# Nanobody substitutions against a histidine phosphatase family protein

The target is a histidine phosphatase family protein from a Saprospiraceae bacterium. Its site is made mostly of loops and helices, with a tryptophan among many charged side chains.

Target sequence: MQKLIFVVRHAKSSWESPLKDLDRPLNDRGIRTAPIMAALFKDLILGPTLVISSPANRAFSTAKVFHAECQLEEPIKVVNDLYFGDEESYLESIRKVADKFRTVALFGHNPKVEDFSARVVNGYTGNVPTCAIMSFISEVNEWKEVDWSTIQYNKHYFPKELE

Starting nanobody (VHH) sequence: QVQLVESGGGLVQAGGSLRLSCAASGSSLSNIDVGWYRQAPGKQRDFLAVIDTGGYTEYADSVKGRFTISRDNAKNTAYLQMNSLKVEDTAVYYCAAQLNYGSDEFYWGQGTQVTVSS

This is the structural model for those sequences.
Amino acid sequence: MQKLIFVVRHAKSSWESPLKDLDRPLNDRGIRTAPIMAALFKDLILGPTLVISSPANRAFSTAKVFHAECQLEEPIKVVNDLYFGDEESYLESIRKVADKFRTVALFGHNPKVEDFSARVVNGYTGNVPTCAIMSFISEVNEWKEVDWSTIQYNKHYFPKELE
Amino acid sequence: QVQLVESGGGLVQAGGSLRLSCAASGSSLSNIDVGWYRQAPGKQRDFLAVIDTGGYTEYADSVKGRFTISRDNAKNTAYLQMNSLKVEDTAVYYCAAQLNYGSDEFYWGQGTQVTVSS
């Protein structure tokens, strides 16, 4: 069964948040870009969809825009290791998705998003800008069967390429 | 690695102007959001201004109308034009950069002293 995996780098964030990186909000550019990319994302998902986010404000705020645009019923799941871990943490989160979902979208950070993409695409050297959507497919029966060898790169969607 | 070197600081009379420069190396400004912070003695580092790769700017309320950030990609340099300077603008001024892609980490210059005398 084809499962859809999206890995999204958070939208552009404010430089005015001085004390804690986790609390940095989206800036005005990020606030404008996130809905544009969310509208695109709505047309890309298939079936029941789970949104997973890093605990960082900028990632969760981006995820909220996407979640609302798609009118998803399942609450956003927060996974700390999308912020604190590495690209293996993204795979581990994917492997824990309940089998009722056909689509998963993970909202996180570079370099982890770039590293995840590099693990899937042999020779991938591209950069992943803020609010980019990286699209992957895995042909497995259950989410726990997903592994680096089962994930195929599908497409990328960058805000710059839309405008 | 991105490296940032500030210049243009110094002593200036209140009401005067200065232009700070931030020369970048290790990456093109076309790939970098560049901004300015300052830190007065005994205070936290304060955000002043940022300019992104597309030319969008954001300013702290305390400097709106007086400070202008700009960039010259051909010279790989960003600028902070500071007008109508006040004694309270006295601080070490830091250039900061964040790659528009790659790491989410900030890169910092060494800072340049600006002293505004009354």

All structures and changes in binding here are computed, not measured at the bench. Numbering runs sequentially along each chain and follows no antibody scheme. Each round modifies the reference, the best design so far.

## Asp104Ala

In the binder's CDR3, Asp104 forms a salt bridge with target Arg9 and a hydrogen bond with target His10. What does alanine do here?

The variant ranks far lower and cannot be placed reliably on the target. The starting design, which remains the reference, seems to depend on these polar contacts.

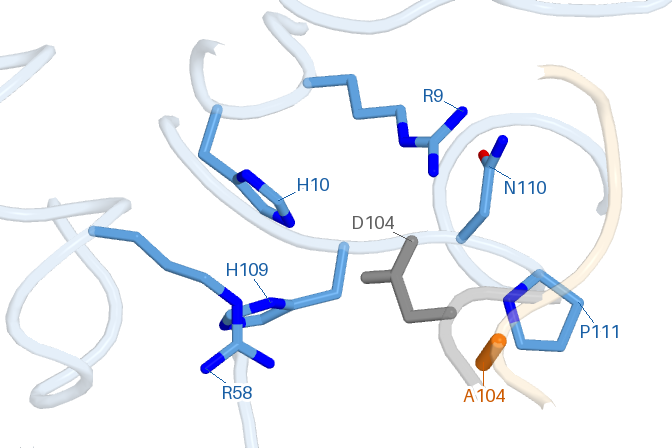
Asp104Ala laid onto the reference pose near target Arg9 and His10, with the old side chain gray, the new one orange and target residues blue. Only one of the repeated predictions is pictured each time, with dashes for its possible hydrogen bonds; the text follows the consensus of the predictions, so the two can differ.

## Phe106Gly

CDR3's Phe106 rests against target Trp15 and Arg24. What follows if its side chain is removed?

The substitution is predicted to diminish binding sharply, and the binder's position becomes uncertain. Glycine probably leaves bare the surface that the ring covers.

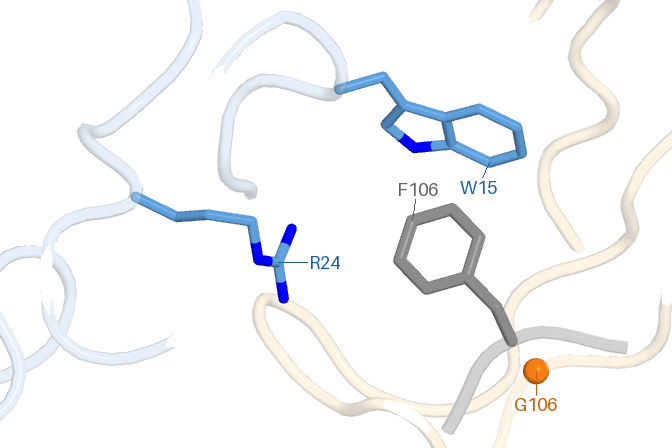
Phe106Gly laid onto the reference pose, with target Trp15 and Arg24.

## Phe106Asp

How does aspartate fare in place of the same ring, beside target Trp15 and Arg24?

It scores below the reference, with no dependable pose. A carboxylate could in principle pair with arginine, but both replacements suggest that nonpolar packing matters more here.

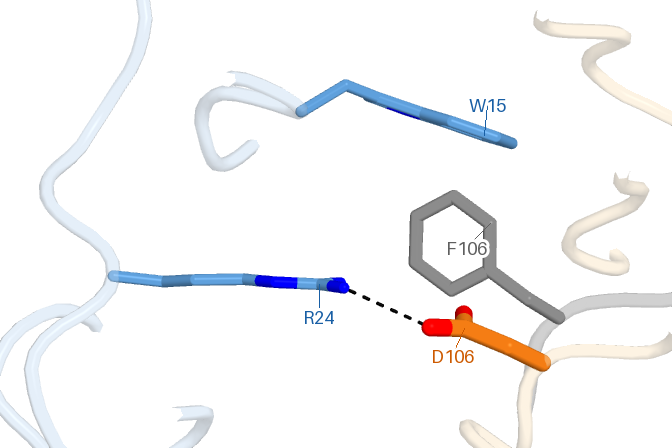
Phe106Asp beside target Trp15 and Arg24.

## Glu58Lys/Tyr59Asn/Asn100Trp

In CDR2, Glu58 lies near the like-charged target Glu16, and Tyr59 makes no lasting contact. CDR3's Asn100 hydrogen-bonds to target Lys12 and, through its backbone, to target Arg9. What comes of changing all three?

The combination is computed to be unfavorable, and its placement is unclear. Tryptophan's bulk might outweigh any relief of charge repulsion, but no substitution can be blamed individually.

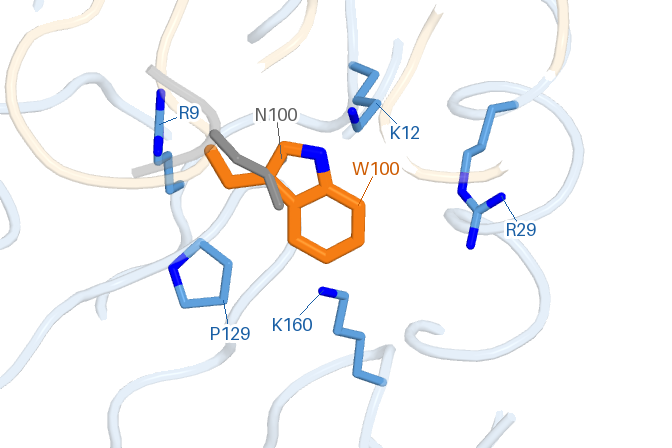
Asn100Trp with target Arg9, Lys12 and Arg29.

## Gly54Asp/Tyr56Phe/Asn100Val

In CDR2, Gly54 has no steady partner and Tyr56 leans on target Arg29, while CDR3's Asn100 bonds to target Arg9 and Lys12. How does this trio of substitutions compare?

The modelled interface improves greatly, and the variant becomes the reference. Asp54 lies against target Arg29 and forms salt bridges with it and with target Lys160. Phe56 retains the packing on Arg29, and Val100 keeps the backbone bond to Arg9 while losing the bond to Lys12. Binder Glu58 also gains a hydrogen bond to target Ser14. The new charge pairing is a plausible cause, though it is not tested alone.

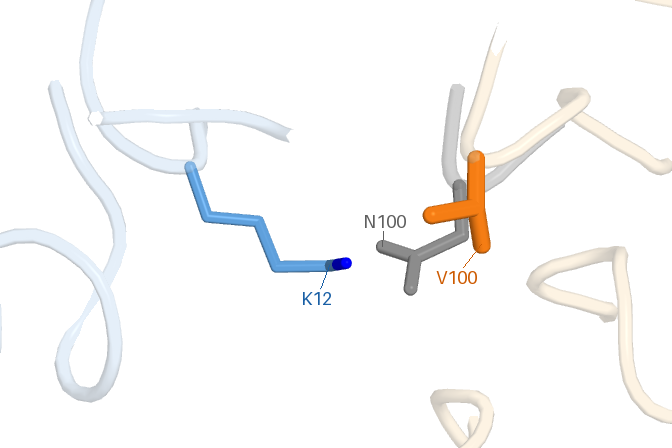
Asn100Val beside target Lys12.

## Gly102Ser

The backbone of CDR3's Gly102 hydrogen-bonds to target Glu114. What is the effect of adding a small polar side chain?

The variant ranks lower. Ser102 loses that bond and only grazes target Asn110 and Pro111, although binder Tyr101 gains a backbone bond to Asn110. Glycine may permit a loop shape that serine disfavors.

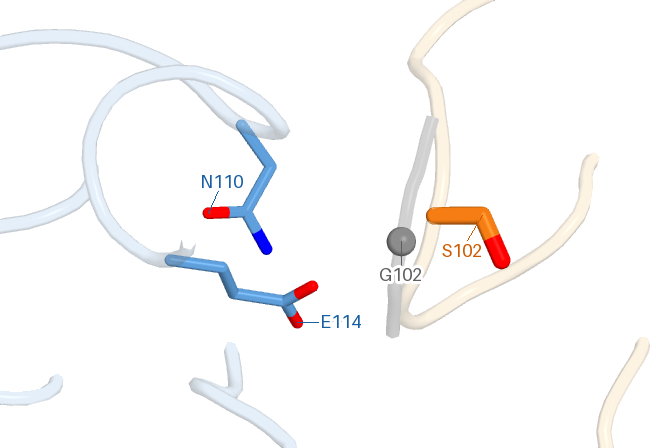
Gly102Ser with target Asn110 and Glu114.

## Asp33Lys

CDR1's Asp33 forms a salt bridge with target Lys12 and touches target Trp15. What does reversing its charge do?

The modelled interface deteriorates severely. Lys33 still meets Trp15, but the salt bridge is gone. Binder Asp54 also loses its packing on target Arg29 and its bridge to target Lys160, and binder Glu58 its bond to target Ser14. Repulsion from Lys12 may shift the whole binder.

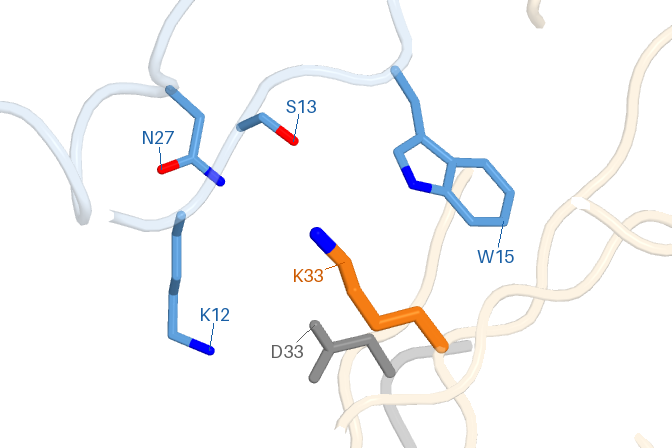
Asp33Lys with target Lys12 and Trp15.

## Leu29Phe/Asn31Asp/Ile32Leu

None of these CDR1 residues touches the target consistently. How does the design respond to replacing them?

It ranks about level, and the reference is retained. The new side chains find no steady partners either, which likely explains the result.

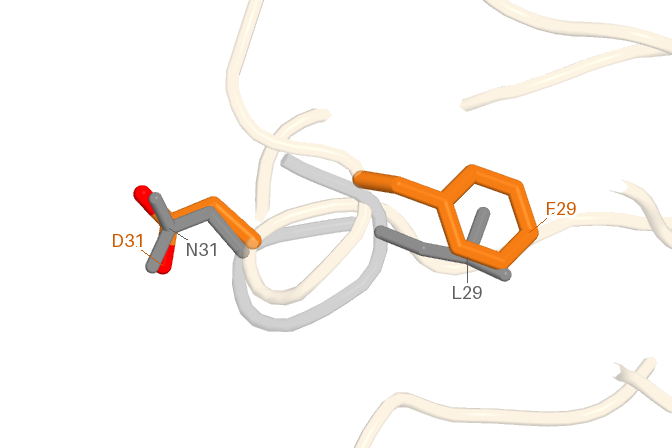
Leu29Phe and Asn31Asp, with no target residue near enough to draw.

## Asn31Asp/Val34Met/Asp104Ala

In CDR1, Asn31 lacks a steady contact and Val34 brushes target Trp15. CDR3's Asp104 still pairs with target Arg9. What happens when all three change?

The set is predicted to boost binding and becomes the reference. Asp31 remains without a partner, Met34 brushes Trp15, and Ala104 scarcely reaches Arg9, so the contacts do not explain the gain. Asp104Ala, very costly in the first round, is tolerated here, perhaps because binder Asp54 now supplies another anchor or because the CDR1 substitutions compensate.

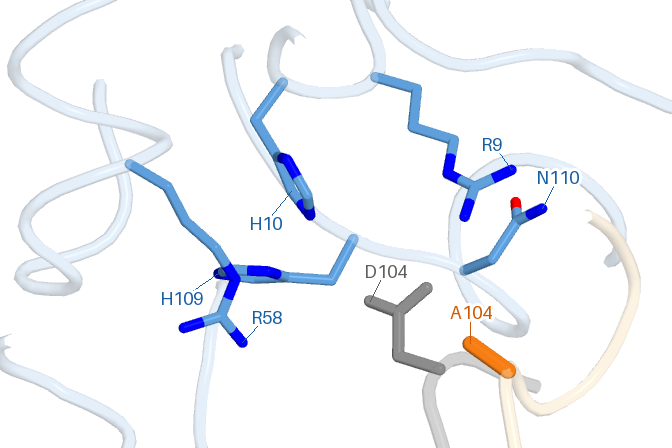
Asp104Ala with target Arg9 and His10.

## Ser28Thr/Asp54Gly/Phe56Asn

CDR1's Ser28 has no regular contact. In CDR2, Asp54 bridges target Arg29 and Lys160, and Phe56 lies against that arginine. Where does this variant land?

It scores far below the reference and has no trustworthy pose. Removing both the charge and the ring beside Arg29 is the likeliest cause, although the effects cannot be separated.

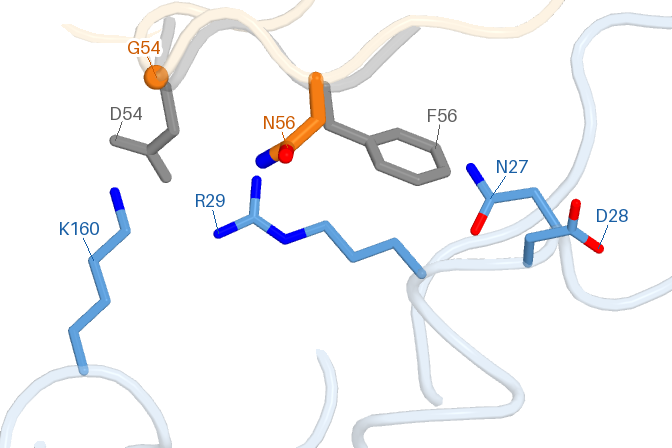
Asp54Gly and Phe56Asn laid onto the reference pose, with target Asp28, Arg29 and Lys160.

## Asp54Gln/Tyr101Arg/Ala104Val

Binder Asp54 pairs with target Arg29 and Lys160. In CDR3, Tyr101 lies along target Asn127, Val128 and Pro129, and Ala104 grazes target Arg9. What do these substitutions yield together?

They are computed to be highly unfavorable, leaving the binding geometry unresolved. Removing an acid and adding a base may suit this arginine- and lysine-rich site poorly.

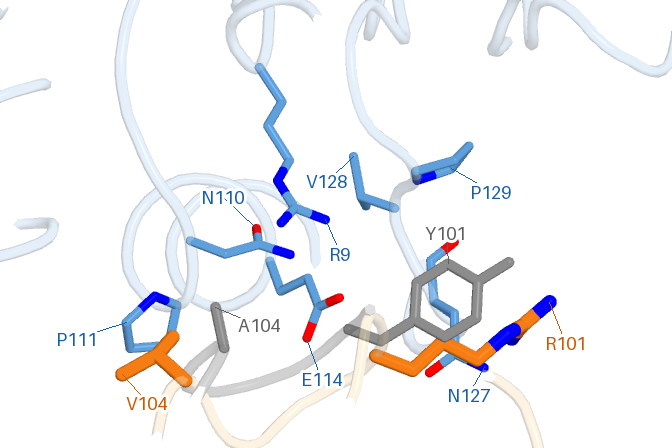
Tyr101Arg and Ala104Val laid onto the reference pose, with target Arg9, Asn127, Val128 and Pro129.

## Tyr101Trp

Binder Tyr101 covers the target loop from Asn127 to Pro129. How does a larger aromatic ring perform?

It ranks much lower. Trp101 meets the same residues, so the contacts offer no explanation. The fit may depend on tyrosine's shape or hydroxyl.

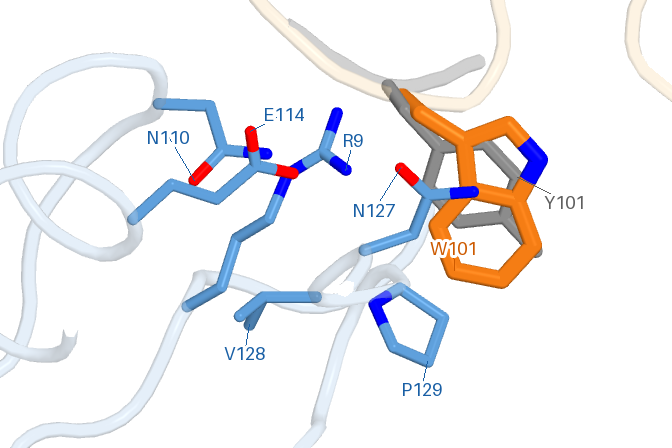
Tyr101Trp with target Asn127, Val128 and Pro129.

## Gln98Gly/Tyr101Trp/Phe106Tyr

In CDR3, Gln98 and Phe106 both sit against target Trp15, with Gln98 also hydrogen-bonding to it. What if they change along with Tyr101, which covers target Asn127 to Pro129?

Predicted binding diminishes greatly, and no reliable pose emerges. Tyr101Trp is already costly alone, and disturbing the contacts with Trp15 may add to the damage.

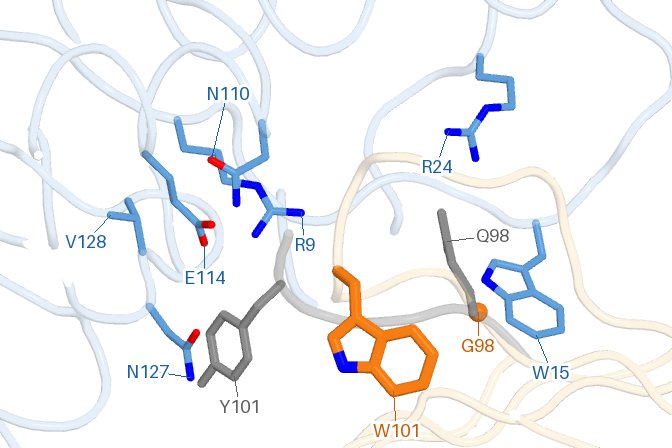
Tyr101Trp and Gln98Gly laid onto the reference pose, with target Trp15, Asn127 and Val128.

## Thr53Val

CDR2's Thr53 makes only glancing contact with target Lys160. What comes of exchanging its hydroxyl for a methyl group?

The variant scores above the reference and replaces it. Val53 touches Lys160 just as lightly, so the contacts leave the gain unexplained. It might help settle the loop carrying binder Asp52 and Asp54.

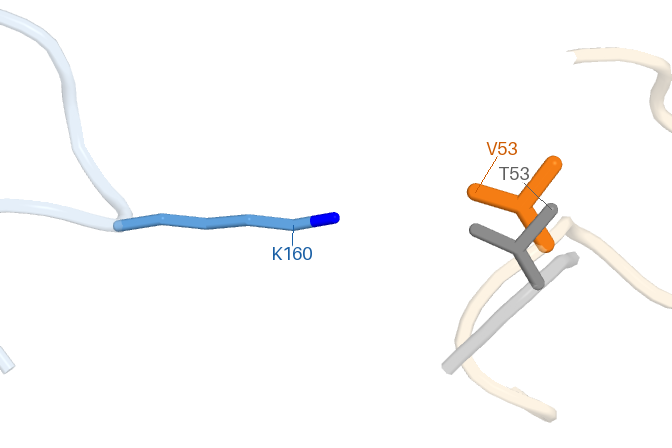
Thr53Val beside target Lys160.

## Val50Trp

CDR2's Val50 nestles against target Trp15. What does a much bigger hydrophobic residue do there?

The modelled interface deteriorates markedly, and the reference stands. Trp50 touches Trp15, but binder Tyr37 and Ala96 lose their packing against it, and binder Glu58 loses a bond to its backbone. Binder Asp61 also approaches the like-charged target Glu16. The added bulk probably crowds the pocket.

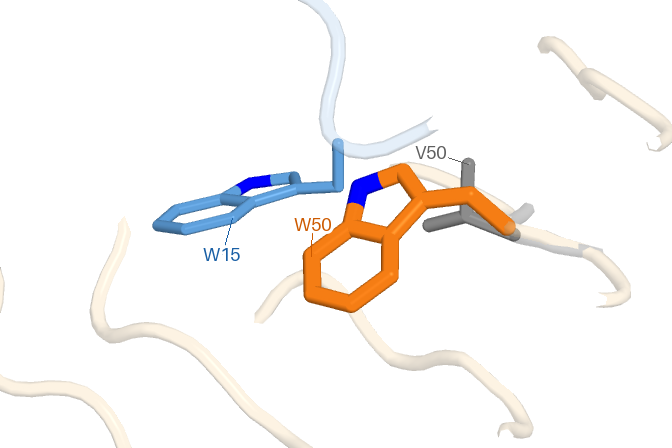
Val50Trp beside target Trp15.

## Asn31Asp/Val34Met/Thr53Val/Gly54Asp/Tyr56Phe/Asn100Val/Asp104Ala

The best design overall comes from the Thr53Val round and carries these substitutions. It ranks far higher than the start, and its interface is predicted with confidence.

Final sequence: QVQLVESGGGLVQAGGSLRLSCAASGSSLSDIDMGWYRQAPGKQRDFLAVIDVDGFTEYADSVKGRFTISRDNAKNTAYLQMNSLKVEDTAVYYCAAQLVYGSAEFYWGQGTQVTVSS

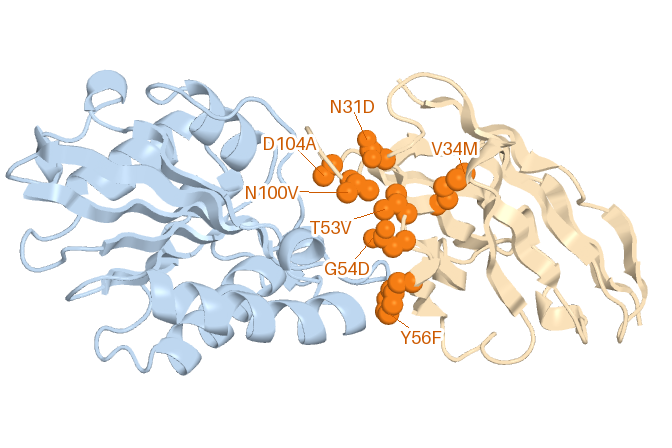
The final complex, with the target pale blue, the binder pale orange and side chains that differ from the start as orange spheres.

## What this target wants from a binder

The predictions favor a snug, largely nonpolar pocket around target Trp15, built from binder framework residues Tyr37 and Phe47 with Val50, Ala96, Gln98 and Phe106. Position 50 does better compact, and position 106 with a phenyl ring.

They also favor acids facing the target's bases: binder Asp33 at target Lys12, Asp52 at target Arg29, and Asp54 at target Arg29 and Lys160, with an aromatic ring at binder position 56 alongside. In CDR3, the favored arrangement has Tyr101 on target Asn127 to Pro129, and backbone bonds from Val100 to target Arg9 and from Gly102 to target Glu114.

The models argue against a positive charge at binder position 33, tryptophan at 50 or 101, serine at 102, and stripping 54 and 56 together. The need for an acid at 104 depends on the rest of the binder, so a substitution that ranks poorly in one design can merit another try in the next.